# Mutations in a nanobody against centrosome-associated protein 350

The target is centrosome-associated protein 350: GSSGSSGVEHEQQVTESPSLASVPTADELFDFHIGDRVLIGNVQPGILRFKGETSFAKGFWAGVELDKPEGNNNGTYDGIAYFECKEKHGIFAPPQKISHIPENFDDYVDINEDEDSGPSSG

The starting nanobody, numbered sequentially along its chain: QVQLQESGGGLVQAGDSLRLSCAASGRISSSYAMGWFRQAPGKEREFVAASGWSTYYADSVKGRFTISRNNAKNTVYLQMNSLKPEDTAVYYCVADRDSDAFYIVGDTVIDYWGQGTQVTVSS

A model of the two together, with the target as the first chain:
Amino acid sequence: GSSGSSGVEHEQQVTESPSLASVPTADELFDFHIGDRVLIGNVQPGILRFKGETSFAKGFWAGVELDKPEGNNNGTYDGIAYFECKEKHGIFAPPQKISHIPENFDDYVDINEDEDSGPSSG
Amino acid sequence: QVQLQESGGGLVQAGDSLRLSCAASGRISSSYAMGWFRQAPGKEREFVAASGWSTYYADSVKGRFTISRNNAKNTVYLQMNSLKPEDTAVYYCVADRDSDAFYIVGDTVIDYWGQGTQVTVSS
Repeated sequence: GSSGSSGVEHEQQVTESPSLASVPTADELFDFHIGDRVLIGNVQPGILRFKGETSFAKGFWAGVELDKPEGNNNGTYDGIAYFECKEKHGIFAPPQKISHIPENFDDYVDINEDEDSGPSSG
Repeated sequence: QVQLQESGGGLVQAGDSLRLSCAASGRISSSYAMGWFRQAPGKEREFVAASGWSTYYADSVKGRFTISRNNAKNTVYLQMNSLKPEDTAVYYCVADRDSDAFYIVGDTVIDYWGQGTQVTVSS
């Protein structure tokens, strides 16, 4: 008989994602400045407090202080402070999730001044 | 419309194994990162595992759970060995185009979520 099969084989196919290890990360937020009003996911407003590389993951990252406590940190991750904000107001996201606030966003925020906003279903 | 469909949950005893599957449809391609979060009763959702540019595991499951992926079927799997009562939770499949660092970004910025499948581990 032929050689036996490996006992650790599974239906495992690792996607061929690009490797970024040897090239410095470009400033993918060059059009943004610390202190700018930004949106995360085109819907959640906040203030850009950090942009750059981090110790927790490869790539370029934004740190944002959200207006509402819908984040998951206070600006510190894994013992390293990248910025400072109230607990649950901080969030880190890749640059693709960050956008400038449209000129009419103050009108949008006024419309959303909703004291009894329940979560949407889903 | 992009959808994620979980399967494979159920009731098992401590020490048992289960394999969860999550099939992606719509525009989710093999370039999307996919992974799992879970939510135990009365707890916040927590990261479990991710398969993207790299493979990541929460410390609480490392060595017991294995994430794998079949790109041709656009399906991600979570092999869960040596289950403990603490693993009891609803397990959610997730997918995102822009990040595989789900342990950082959390549930606020991940684009696609399944409806969840219940895993219950009795002692």

All structures and binding effects described here are computed, not measured.

## V109F

This CDR3 mutant is predicted to bind more weakly than the starting design, which remains the reference. V109 rests against target I40 and makes a backbone hydrogen bond to target K97. With phenylalanine, the nanobody cannot be placed reliably, so crowding by the larger ring is only a possible explanation.

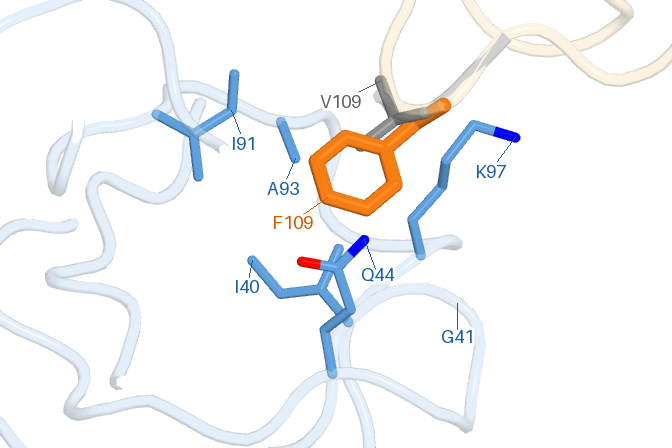
V109F, with the old side chain in gray, the new one in orange and target residues, including I40 and K97, in blue. Only one of the repeated predictions is pictured each time, with dashes for its possible hydrogen bonds; some don't hold up in repeat predictions, and the text doesn't count them.

## W53S

Predicted binding is essentially unchanged by W53S in CDR2, and the mutation is not kept. Neither residue makes a lasting contact with the target at this stage, which may be why losing so large a ring is tolerated.

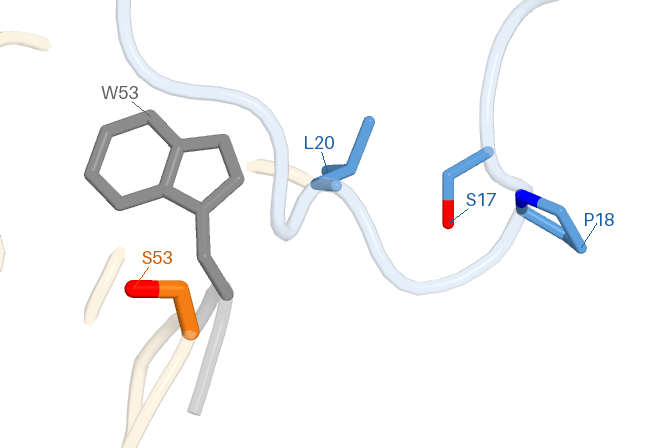
W53S with target S17, P18 and L20.

## Y103F

With Y103F in CDR3, the nanobody is predicted to bind more tightly, and this mutant becomes the reference. The tyrosine lies against target Y77 and hydrogen-bonds to the backbone of target F56. Phenylalanine, lacking the hydroxyl, packs against both residues, suggesting that this aromatic patch prefers a nonpolar ring. The nanobody also shifts, and its T108 loses contact with target E70 and I91.

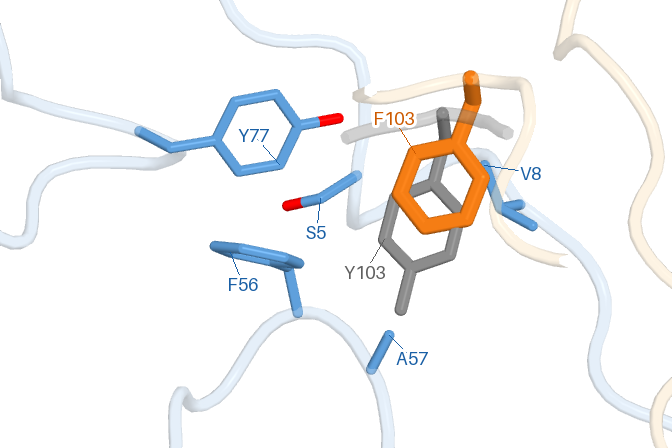
Y103F with target V8, F56 and Y77.

## V109I

Lengthening CDR3 residue 109 to isoleucine makes little difference to predicted binding, so valine stays. In the reference, it touches target I91, A93 and K97. Isoleucine touches I40 and A93 and preserves the backbone hydrogen bond to K97, apparently trading one set of packing contacts for a comparable one.

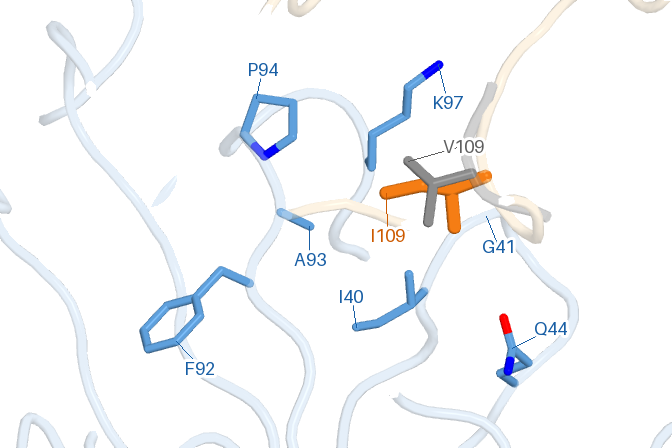
V109I with target I40, A93 and K97.

## T55Y

The CDR2 mutant T55Y is predicted to bind much more weakly and is dropped. T55 only grazes target H10 and Q13, and tyrosine finds no stable partner. The nanobody moves, separating its D98 from target P94 and its F103 from target F56. The cost may therefore come from disturbed CDR3 packing.

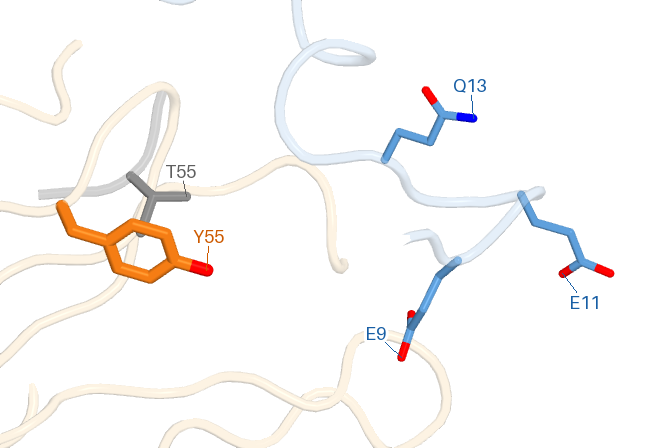
T55Y with target E9, E11 and Q13.

## S54A and R97S

Combining S54A in CDR2 with R97S in CDR3 gives a mutant predicted to bind far more weakly, and neither mutation is kept. S54 brushes target H10 and Q13, while nanobody R97 has no consistent target contact. The mutant yields no reliable model of the complex, and these sparse contacts do not explain the loss or show which mutation causes it.

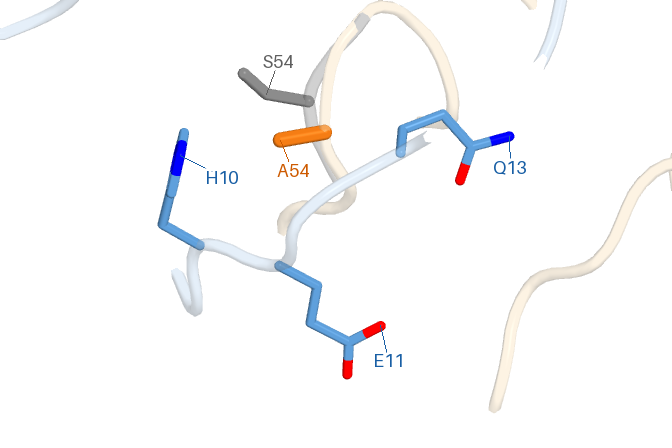
S54A, superimposed on the reference pose, with target H10, E11 and Q13.

## G106P and T108W

This CDR3 double mutant is predicted to bind far more tightly and becomes the reference. G106 hardly reaches target I91, whereas proline sits against it and may also stiffen the loop. T108 hydrogen-bonds to target Q44; tryptophan instead covers target I40, Q44 and L66 and hydrogen-bonds to the backbone of E70.

The added burial of nonpolar surface plausibly outweighs a shift that takes nanobody F103 off target F56. Because the mutations arrive together, neither can be credited alone.

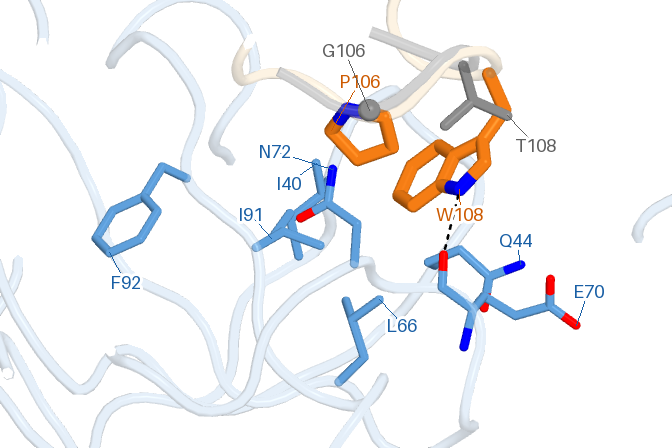
G106P and T108W with target I40, Q44, L66, E70 and I91.

## D98G and I104P

Much weaker binding is predicted for this CDR3 pair, so the reference stands. D98 forms a salt bridge with target K97 and packs against P94, Q96 and K97, all of which glycine gives up. I104 nestles among target F56, W61, Y77 and F92. Proline loses F92 but keeps the other rings and the backbone hydrogen bond to target N72.

As the pose changes, nanobody W53 leaves target P18 and L20, while nanobody W108 gains packing against target E70. The lost salt bridge and the reduced aromatic contact could both contribute to the outcome.

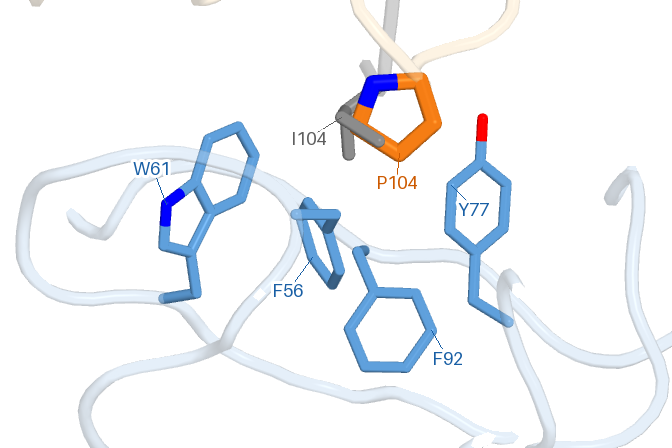
I104P with target F56, W61, Y77 and F92.

## S31N and V105M

The mutant carrying S31N in CDR1 and V105M in CDR3 is predicted to bind about as tightly as the reference and is not adopted. Residue 31 stays peripheral, with serine skimming target L20 and asparagine skimming L20 and A21. At 105, methionine exchanges valine's contact with target W61 for one with P94, and a shift returns nanobody F103 to target F56. These gains and losses may cancel.

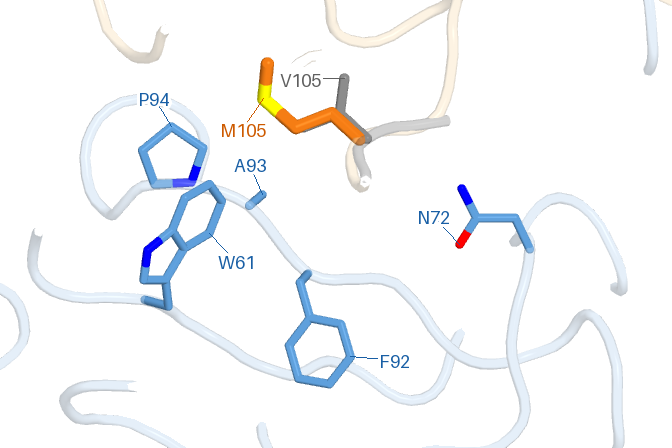
V105M with target W61 and P94.

## D96E

D96E in CDR3 is predicted to make the nanobody bind more weakly, so aspartate is retained. Both acids form a salt bridge with target K97, and nanobody F103 even regains target F56, so the contacts do not account for the result. One possibility is that the longer glutamate holds the bridge only in a less favorable pose.

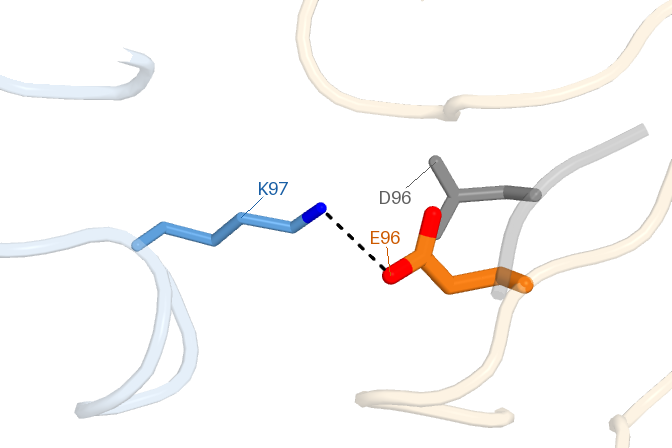
D96E with target K97.

## V105I

The CDR3 mutant V105I is predicted to bind more tightly and takes over as the reference. Like valine, isoleucine leans on target W61, and the pose adjusts so that nanobody F103 meets target F56 again. That contact also returns in mutants that bring no gain, so it is unlikely to be the whole reason. Isoleucine may help by adding nonpolar surface while keeping the branched shape that methionine lacks.

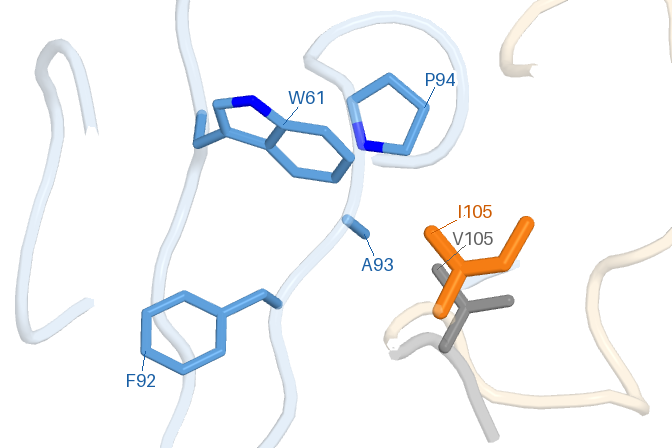
V105I with target W61, F92, A93 and P94.

## V109P

With proline at CDR3 position 109, the nanobody is predicted to bind far more weakly, and the mutation is discarded. V109 both packs against target K97 and hydrogen-bonds to it through the backbone. No dependable pose emerges for the mutant. Proline has no amide hydrogen and restricts backbone angles, either of which could disrupt this arrangement.

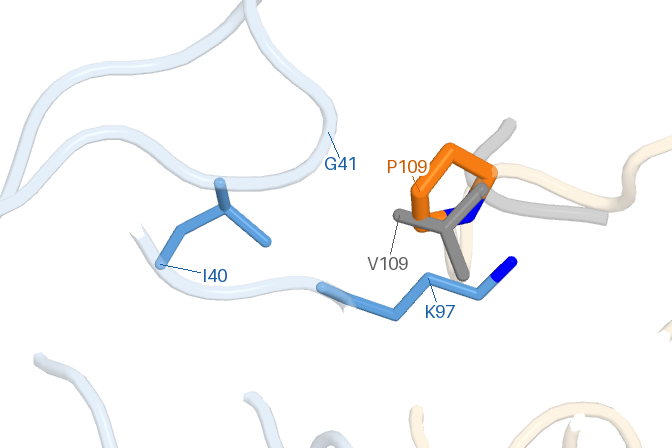
V109P, superimposed on the reference pose, with target I40, G41 and K97.

## T55N

T55N in CDR2 leaves predicted binding about where it is and is not carried forward. Threonine makes only glancing contact with target H10, E11 and Q13, and asparagine has no persistent contact in the shifted pose. Those light touches seem dispensable, which suggests that tyrosine's bulk is the problem in T55Y.

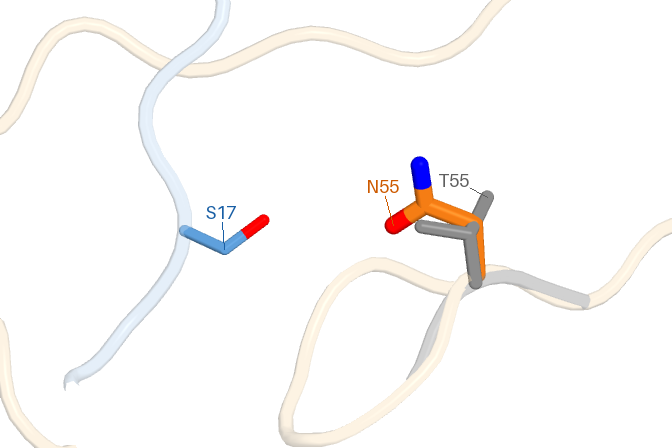
T55N with target S17, showing the reference nanobody superimposed on the mutant's pose.

## D107Q and W108T

No appreciable change in binding is predicted for these CDR3 mutations, and the reference keeps D107 and W108. Neither aspartate nor glutamine at 107 engages the target steadily. Threonine at 108 replaces the tryptophan's broad packing and its bond to target E70 with a hydrogen bond to target Q44, while nanobody V109 settles onto target I40.

Tryptophan is thus not essential in this setting. P106 may account for much of the earlier joint gain, although Q107 or the new I40 contact could be compensating here.

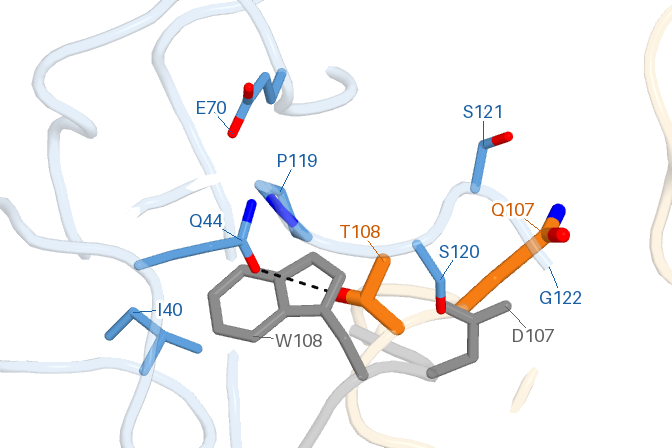
D107Q and W108T with target I40, Q44, E70 and P119 to G122.

## F103Y and D107G

Together, these CDR3 mutations give a nanobody predicted to bind much more weakly, and both are rejected. F103 lies against target V8, F56 and Y77, but tyrosine holds none of these contacts as the pose changes. Residue 107 has no stable partner before or after. The result agrees with the earlier preference for phenylalanine, though glycine could also loosen the loop.

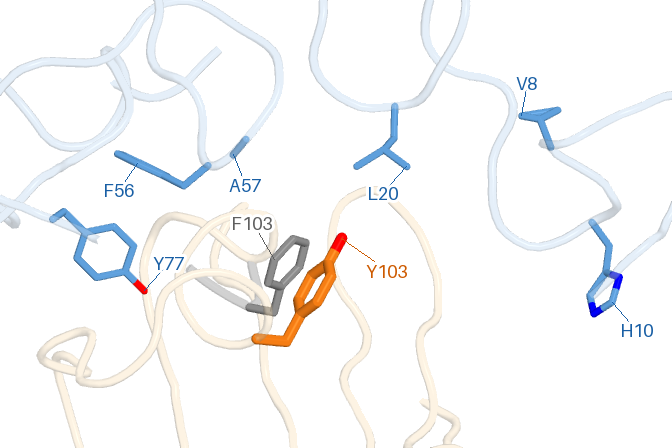
F103Y with target V8, F56 and Y77.

## V109H

Histidine at CDR3 position 109 is predicted to weaken binding greatly, so the reference is unchanged. It retains valine's packing and backbone hydrogen bond with target K97 and adds contact with I40, while a shift brings nanobody W53 onto target V23. These contacts leave the loss unexplained, but a polar ring may be poorly suited to a site that accepts valine and isoleucine.

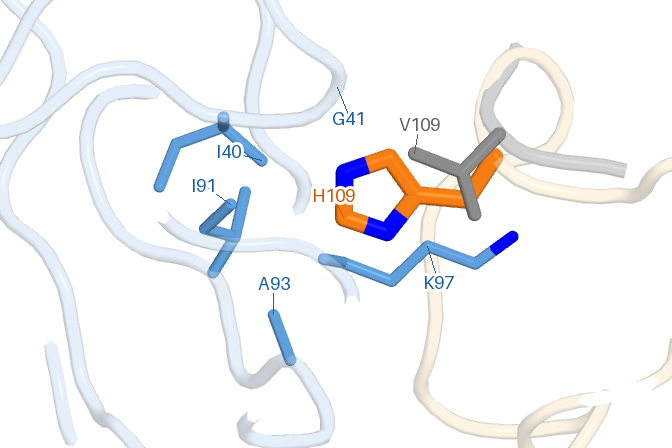
V109H with target I40, I91, A93 and K97.

## Y103F, V105I, G106P and T108W combined

The best design overall carries these four mutations: QVQLQESGGGLVQAGDSLRLSCAASGRISSSYAMGWFRQAPGKEREFVAASGWSTYYADSVKGRFTISRNNAKNTVYLQMNSLKPEDTAVYYCVADRDSDAFFIIPDWVIDYWGQGTQVTVSS

It is predicted to bind far more tightly than the starting nanobody, and its interface is modelled with confidence.

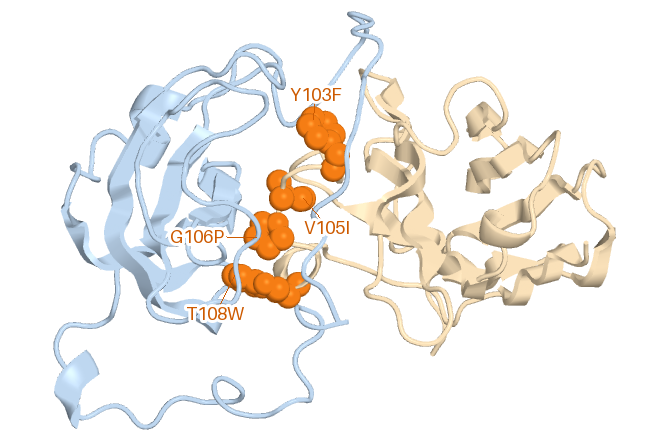
The final complex, with the target in pale blue, the nanobody in pale orange and the side chains changed by Y103F, V105I, G106P and T108W as orange spheres.

## What the target wants from a binder

The predictions favor a CDR3 with a hydrophobic center flanked by acids. Nanobody D96, D98 and D111 form salt bridges with target K97, and aspartate is preferred to glutamate at 96. Phenylalanine at 103 and isoleucines at 104 and 105 cover the target's aromatic F56, W61, Y77 and F92. Proline at 106, against target I91, is favored together with tryptophan at 108, against target I40, Q44 and L66, although threonine at 108 serves about equally well alongside Q107. Position 109 suits valine or isoleucine, with its backbone bonded to target K97.

The predictions argue against phenylalanine, histidine or proline at nanobody position 109, and against tyrosine at 55 or 103. They also disfavor the pairs D98G with I104P, S54A with R97S, and F103Y with D107G. Even positions that make little contact with the target are not always free to change.